A phenylalanine on one helix of the target lies among leucines and glycines, with an arginine and a glutamate nearby. This was the site for a nanobody (VHH) against a nuclear transport factor 2 family protein from Actinomycetes. All structures and binding effects described here were predicted by computation, and none was measured.

Target sequence: MGDPMDYDGYIKTYNQGDDAATAQQYYTRDITITMPLGTLNGRDEVVGFLSRGHAGIPEELKPRMVLQSEEHILAELDIVLRAERGVPDHFLTPLVAGQEVTVRFFASYDLRSDRIAAFRLAWWPPAPPT

Starting nanobody: QVQLVETGGGLVQPGGSLKLSCAASGSISDLFLVGWYRQAPGKQRELVATMFSSGSINSEDSVKGRFTISRDNAKNTVYLQMNSLKPEDTAVYYCNAFSPDGGYSLYWGQGTQVTVSS

A model of the two together, with the target as the first chain:
């Protein structure tokens, strides 16, 4: 394939908050996402999960370091959560309405052509809520 | 918001059976993940069995064939049927549930003690 995966474009599209558009443009149909809690399989499952989770909690991905080869991306990111409502049982940290929390994530991506075919996530604990 | 309360633990002899229940305040039909974990004294909490909304199940190898996770959405309850119990199954058992609705919430119960002893 001629062009490498456009990770900067992916981040910009993700941060616009339209999870279906992000998935259509940057994920393979058979994408898998693996996190400590479990694995999501397929574009539809991923979109359903992300869009439901993002409702009322906008997040912004801020890459800190990105290493890219033809078949892989490794990224260290800050993810900023800007809670519009309280989420006392958020899986990363309790959130209150109006709170902003930054969580460090590490992501390993497998690429197929110019799309993400799989990615694996891990994170550090967020700061305690204030 | 979902609260989880485990019941059904207790003392049982080796080879015996127990059925743990996890009652949820709220609908578990909208949850992506429900599951059971256990923590023995001096050990880290470990996965026993999880069930995704798709019906997919993941279980620890040492409990396969002996433990069965199930759910009853009408009763908002998750179960763990535990058969052929062994002393090494002694632990506090916790249920959990994960929902993307409400902003990626992960709920844990308080735990119930299971003791397998002669």
């Amino acid at each position: 394939m001629g062009d490498p995966m456009d990770y900067d474009g992916y981040i910009k599209t993700y941060n616009q908050g339209d999870d279906a558009a992000t998935a259509q443009q940057y994920y393979t149909r058979d994408i898998t996402i693996t996190m400590p809690l479990g694995t999501l399989n397929g574009r539809d499952e991923v979109v359903g999960f992300l869009s439901r989770g993002h409702a009322g909690i906008p997040e912004e991905l801020k890459p800190r370091m990105v290493l890219q080869s033809e078949e892989h991306i490794l990224a260290e990111l800050d993810i900023v959560l800007r809670a519009e409502r309280g989420v006392p049982d958020h899986f990363l940290t309790p959130l209150v309405a109006g709170q902003e929390v930054t969580v460090r994530f590490f992501a390993s991506y497998d690429l197929r052509s110019d799309r993400i075919a799989a990615f694996r996530l891990a994170w550090w604990p967020p700061a305690p809520p204030t | 918001q979902v609260q989880l309360v485990e019941t059904g633990g207790g003392l049982v002899q080796p080879g015996g059976s127990l059925k743990l229940s996890c009652a949820a305040s709220g609908s578990i039909s909208d949850l992506f993940l429900v599951g059971w974990y256990r923590q023995a004294p001096g050990k880290q909490r470990e996965l026993v069995a999880t069930m995704f909304s798709s019906g997919s199940i993941n279980s620890e190898d040492s409990v396969k064939g002996r433990f069965t996770i199930s759910r009853d959405n009408a009763k908002n309850t998750v179960y763990l049927q535990m058969n052929s119990l062994k002393p090494e199954d002694t632990a506090v058992y916790y249920c959990n549930a994960f929902s993307p609705d409400g902003g990626y919430s992960l709920y844990w119960g308080q735990g119930t003690q299971v003791t397998v002893s002669s």

Numbering is sequential along each chain, with no antibody scheme. At the start, the binder's Phe32, Phe98, Pro100 and Tyr104 surrounded that phenylalanine, target Phe49. Each step mutated the incumbent, the best design so far, and was compared with it.

## Step 1: D30L+S54I+G102Y

D30L+S54I+G102Y came out behind in the prediction. The binder's Asp30 (CDR1) had grazed target Arg52, Ser54 (CDR2) had grazed Glu45, and Gly102 (CDR3) lay near Arg85 and Val87. Larger, greasier side chains may suit these charged surroundings poorly, but the variant could not be placed reliably, so the cause remained open.

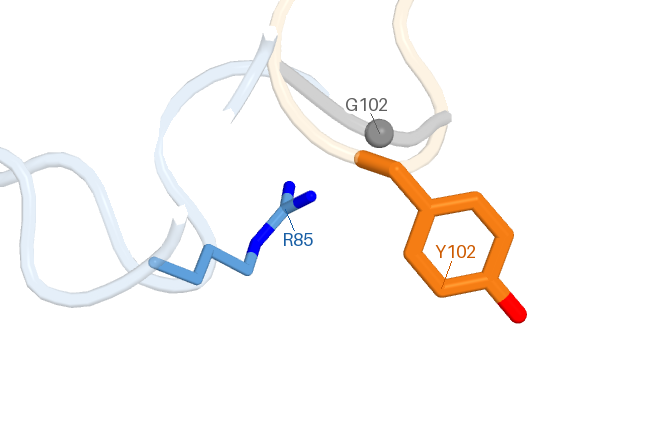
G102Y beside target Arg85, with the old side chain gray, the new one orange and target residues blue. Dashes in these pictures mark polar contacts in a single prediction; some don't hold up in repeat predictions, and the text doesn't count them.

## Step 2: N58K

N58K was predicted to bind better and became the incumbent. Neither asparagine nor lysine at this CDR2 position touched the target consistently, and binder Tyr104 lost its packing against target Leu50. The contacts did not explain the gain.

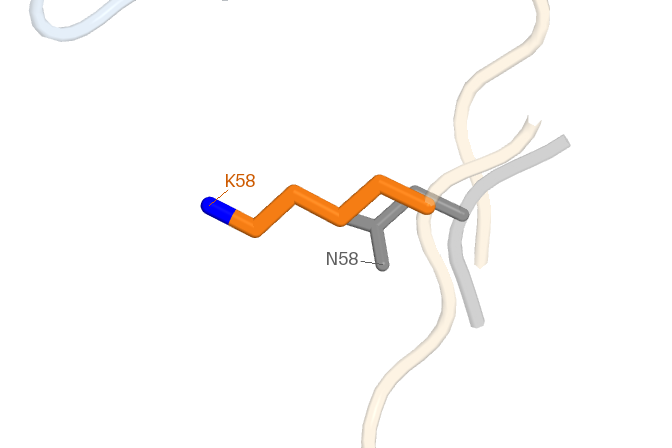
N58K, with no target residue close enough to be drawn.

## Step 3: S54G+G102Q

S54G+G102Q was predicted to destabilize the complex. Binder position 54 lost its faint contact with target Glu45. Gly102 had by now formed a backbone hydrogen bond to target Arg85, whereas Gln102 only brushed Arg85 and Val87. Binder Gly103 also lost its bond to target His90, although Phe52 gained contact with Leu40. The loop may depend on glycine's flexibility.

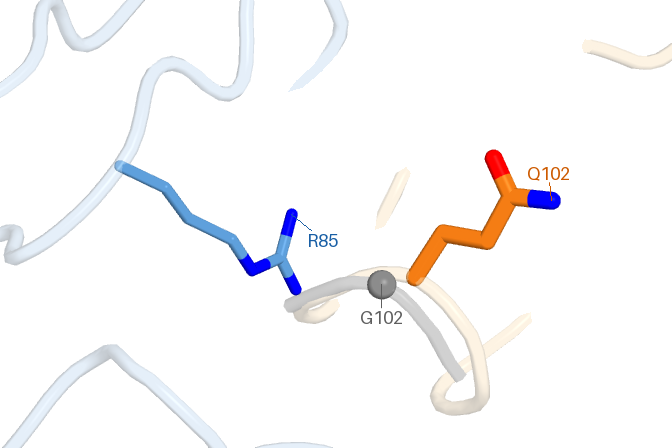
G102Q beside target Arg85.

## Step 4: P100Y

P100Y alone was predicted to bind worse. Pro100 in CDR3 had rested against target Phe49 and Arg52, and the tyrosine variant had no dependable placement. Proline's compact ring probably both fits against the helix and shapes the loop.

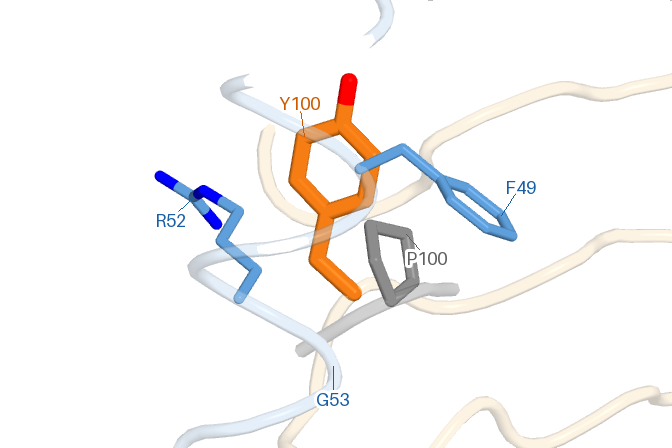
P100Y with target Phe49, Arg52 and Gly53.

## Step 5: F32K+P100E

F32K+P100E fell far behind in the prediction. Binder Phe32 had covered target Leu40, Glu45 and Phe49, and Pro100 also lay on Phe49. The new charges might have paired with Glu45 and Arg52, but no trustworthy complex emerged. Placing charges beside the aromatic ring was a plausible cost.

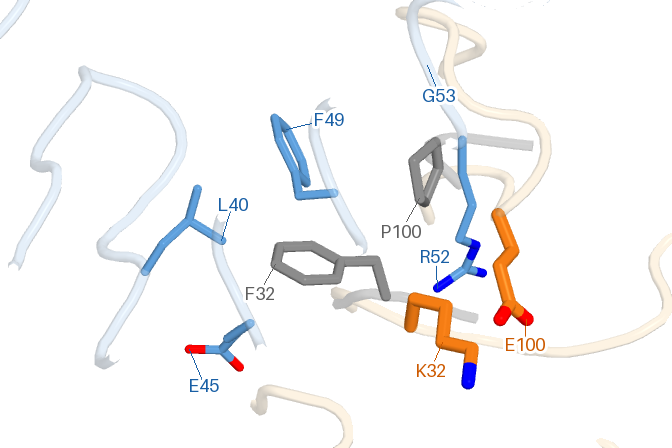
F32K+P100E laid onto the earlier design's pose, with target Leu40, Glu45, Phe49, Arg52 and Gly53.

## Step 6: D101L+S105R

The prediction put D101L+S105R behind the incumbent. In CDR3, Asp101's salt bridge with target Arg52 gave way to a glancing leucine contact. Arg105 kept serine's contact with target Asp89, added a salt bridge to it and reached Val87. Binder Tyr104 lost its hydrogen bond to Leu50. The new ion pair apparently did not make up for the losses.

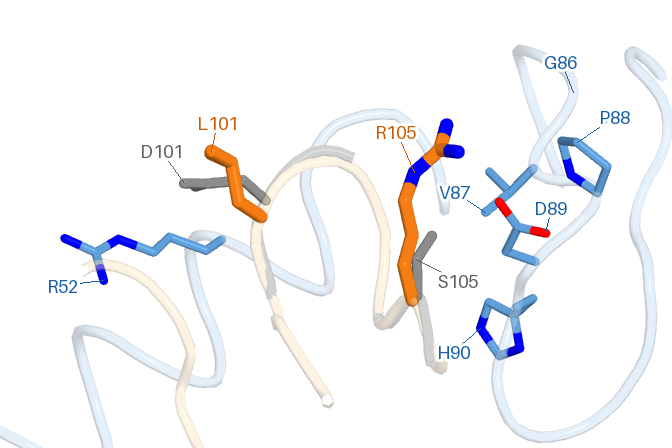
D101L+S105R with target Arg52, Val87, Asp89 and His90.

## Step 7: F98S+D101S

F98S+D101S was predicted to bind far worse, and its position on the target was uncertain. Phe98 in CDR3 had spanned target Leu37, Phe49 and Phe91, while Asp101 paired with Arg52. Serines can neither fill that hydrophobic space nor supply the charge, so either loss could have mattered.

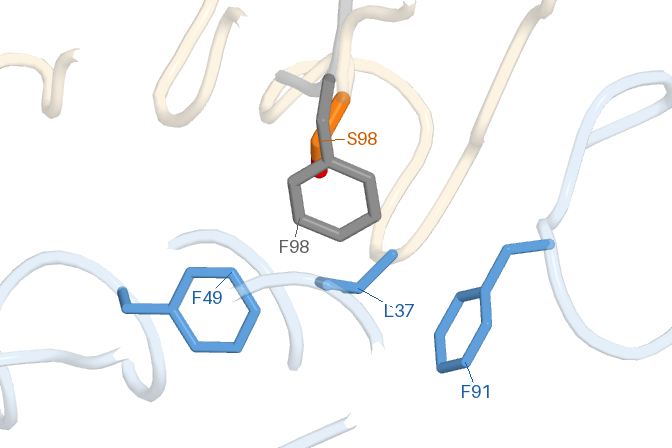
F98S with target Leu37, Phe49 and Phe91.

## Step 8: L33F+Y104F

L33F+Y104F came out ahead in the prediction and was carried forward. In CDR1, Phe33 sat against target Leu37, which leucine had only skimmed. Phe104 gave up tyrosine's hydrogen bond to the target's Leu50 backbone and made nonpolar contact with that residue instead. It retained Phe49, Gly53, His54 and Phe91, including the backbone bond to Phe91. The hydroxyl thus seemed dispensable, though neither mutation could be credited separately.

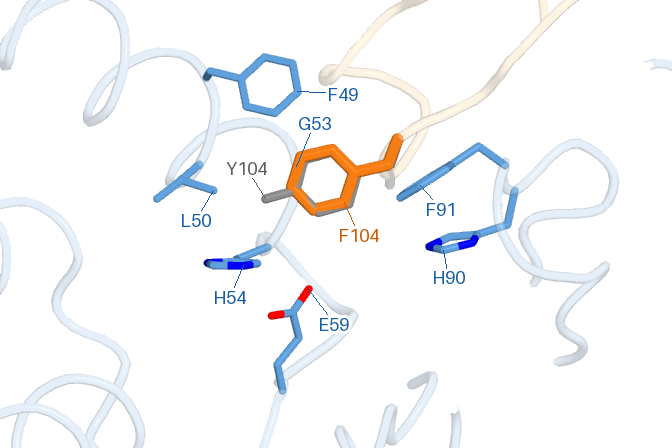
Y104F among target Phe49, Leu50, Gly53, His54 and Phe91.

## Step 9: F98V+S105N+Y107A

F98V+S105N+Y107A was predicted to destabilize the complex greatly, and gave no reliable arrangement. Valine is hydrophobic, but probably too short to span target Leu37, Phe49 and Phe91 as Phe98 had. Binder Ser105 and Tyr107 had both leaned on target Asp89, so their replacement may have contributed.

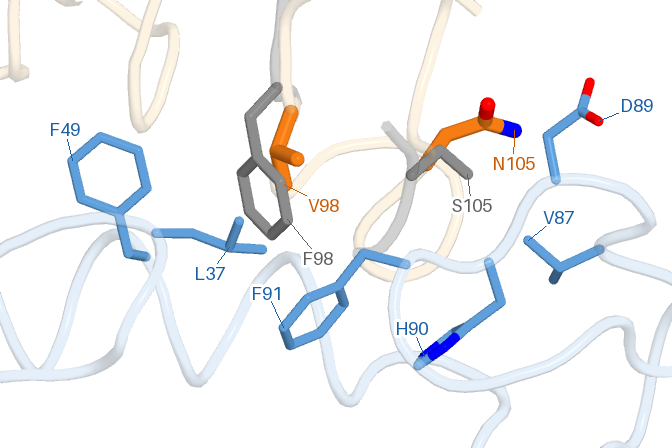
F98V+S105N with target Leu37, Phe49, Asp89 and Phe91.

## Step 10: F32L+F33I+V34M

F32L+F33I+V34M was predicted to bind far better and became the incumbent. Leu32 gave up phenylalanine's contacts with target Leu40 and Phe49, while position 33 switched from Leu37 to Phe49. Position 34 stayed off the target as both valine and methionine.

Unmutated binder residues also gained partners: Asp30 formed a salt bridge with Arg52, Leu31 met Gly48, and Thr50 met Gly38. This suggested that CDR1 had resettled along the target helix, a shift that could not be assigned to one mutation.

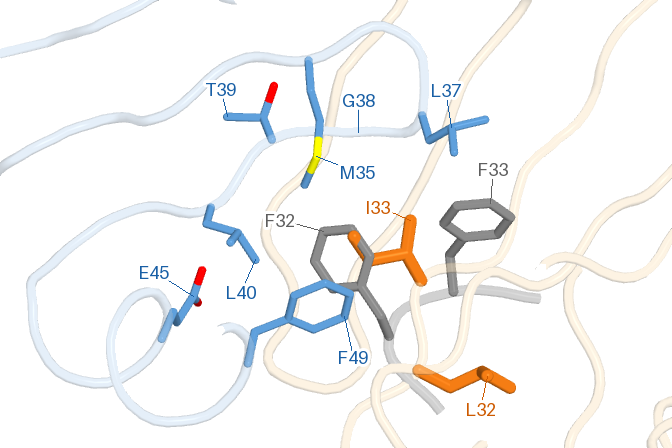
F32L+F33I with target Leu37, Gly38, Leu40, Glu45 and Phe49.

## Step 11: I33A+S54I+F98I

I33A+S54I+F98I trailed far behind in the prediction, with no convincing placement. Binder Ile33 and Phe98 had both touched target Phe49, and Phe98 also reached Met35, Leu37 and Phe91. Smaller side chains probably left this core underfilled. Isoleucine also could not supply the hydrogen bond that Ser54 now made to target Glu45.

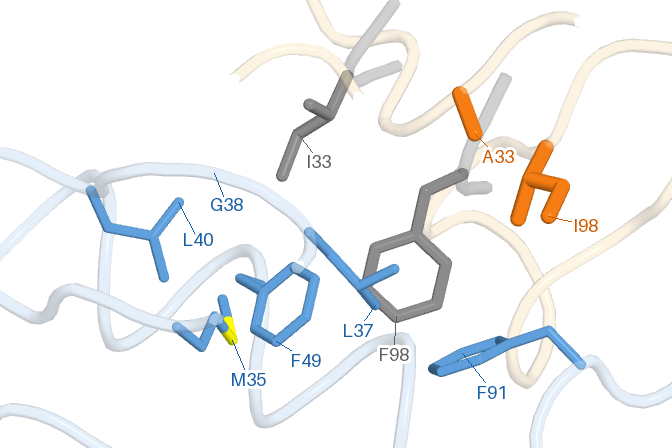
I33A+F98I with target Met35, Leu37, Phe49 and Phe91.

## Step 12: F52N+P100D

F52N+P100D was predicted to bind much worse. In CDR2, Asn52 exchanged phenylalanine's packing against target Leu40, Glu45 and Phe49 for hydrogen bonds to Glu45 and the Thr39 backbone. Asp100 formed a salt bridge with Arg52 but lost Phe49. Binder Ile33 slid from Phe49 to Leu37, Leu32 took up Phe49, and Leu31 left the helix. The added polar bonds seemed a poor trade for the nonpolar contacts.

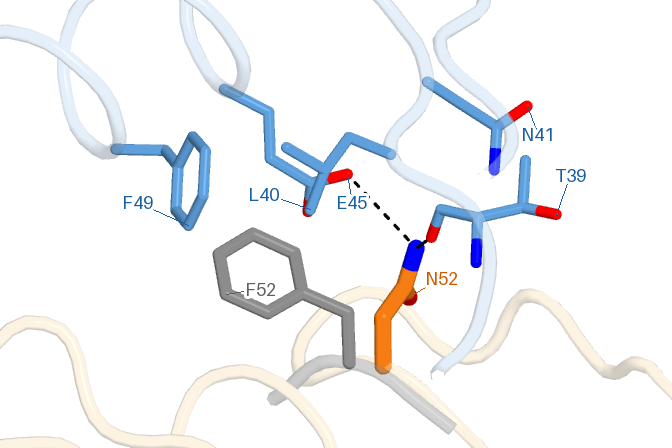
F52N with target Thr39, Leu40, Glu45 and Phe49.

## Step 13: L31V+S105N

L31V+S105N came out far behind in the prediction. Val31 lost leucine's hold on target Gly48 and Arg52, whereas Asn105 still touched Asp89 as serine had. Ile33 again moved from Phe49 to Leu37, binder Phe52 replaced Thr50 against Gly38, and framework Arg45 lost a hydrogen bond to target Thr130. The shorter side chain at 31 looked the likelier cause, though it was not tested alone.

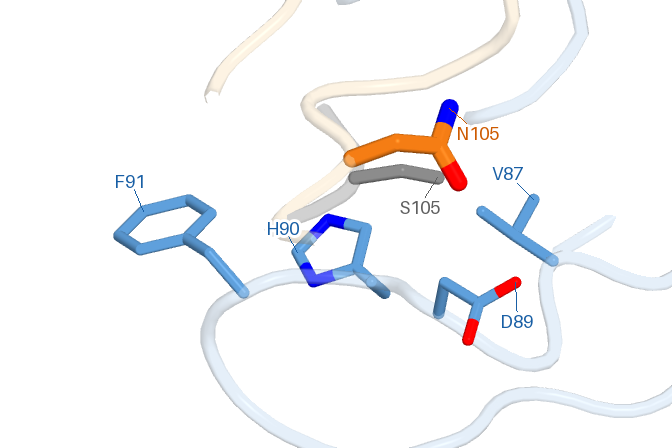
S105N with target Val87, Asp89, His90 and Phe91.

## Step 14: L31F+L32F+I33L

L31F+L32F+I33L was predicted to destabilize the complex. Phe31 did not keep leucine's contacts with target Gly48 and Arg52. Phe32 regained Leu40 and Phe49, and position 33 turned from Phe49 to Leu37. Binder Phe52 left Leu40 and Glu45 for Gly38, which Thr50 lost. The interface appeared to have reverted toward its earlier arrangement.

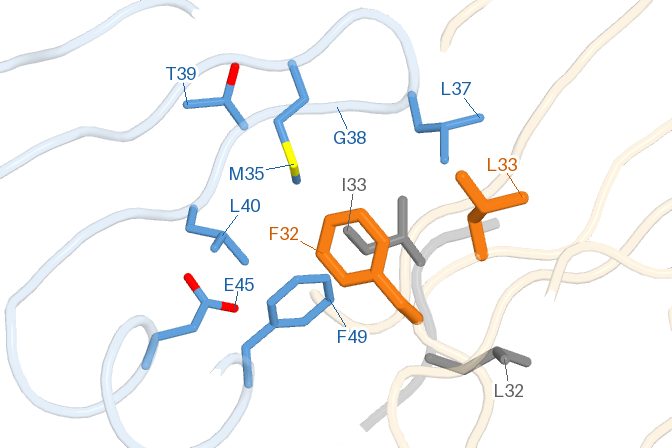
L32F+I33L with target Leu37, Gly38, Leu40, Glu45 and Phe49.

## Step 15: I33L

I33L by itself was predicted to bind far worse. Leu33 lay against target Leu37 instead of Phe49. Binder Leu32 moved onto Phe49 and Pro100 gained a backbone bond to Gly53, but Leu31 lost Gly48 and Arg52, and Arg45 lost Thr130. Since the two side chains are isomers, isoleucine's branching next to the backbone probably helped set the loop. The milder loss in step 14 suggested that the neighbouring residues affect the cost.

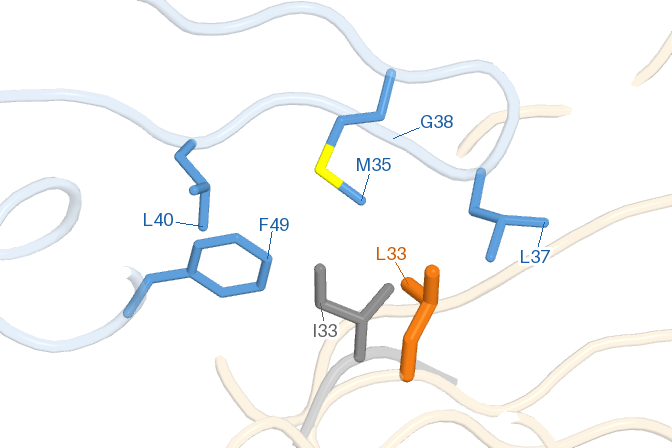
I33L with target Met35, Leu37, Gly38, Leu40 and Phe49.

## What the target wants

The best design came from step 10 and differed from the start by F32L+L33I+V34M+N58K+Y104F. It was predicted to bind far better than the start, with a confidently modelled interface.

Final nanobody: QVQLVETGGGLVQPGGSLKLSCAASGSISDLLIMGWYRQAPGKQRELVATMFSSGSIKSEDSVKGRFTISRDNAKNTVYLQMNSLKPEDTAVYYCNAFSPDGGFSLYWGQGTQVTVSS

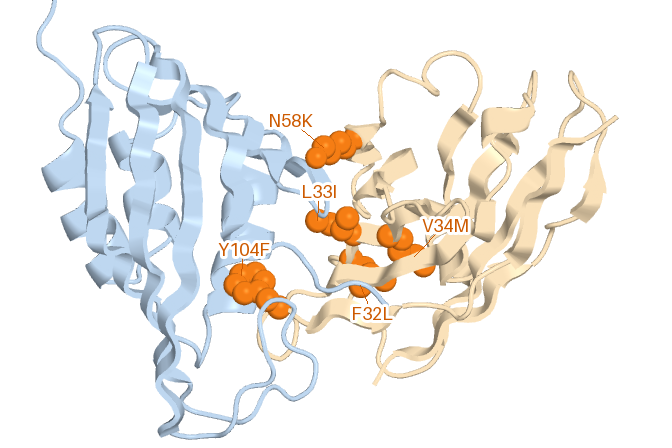
The final complex, with the target pale blue, the binder pale orange and side chains that differ from the start as orange spheres.

The predictions favored a close nonpolar fit around target Phe49, supplied by the binder's Ile33, Phe52, Phe98, Pro100 and Phe104. The aromatics reached outward: Phe52 to Leu40, Phe98 to Met35 and Leu37, and both Phe98 and Phe104 to Phe91. Leu31 lay along the helix at Gly48 and Arg52.

At the rim, the favored design matched target Arg52 with Asp30 and Asp101, and Glu45 with Ser54 and Ser56. Lys58 ended up bonded to the target's Met35 backbone, while Phe104 and Leu106 made backbone bonds to Phe91 and Asp89.

The predictions argued most directly against leucine at 33 in the final loop and tyrosine at 100. Combined mutations also warned against shrinking Phe98, replacing Leu31 or Gly102, removing the charge at 101, and trading nonpolar contact with Phe49 for hydrogen bonds or salt bridges.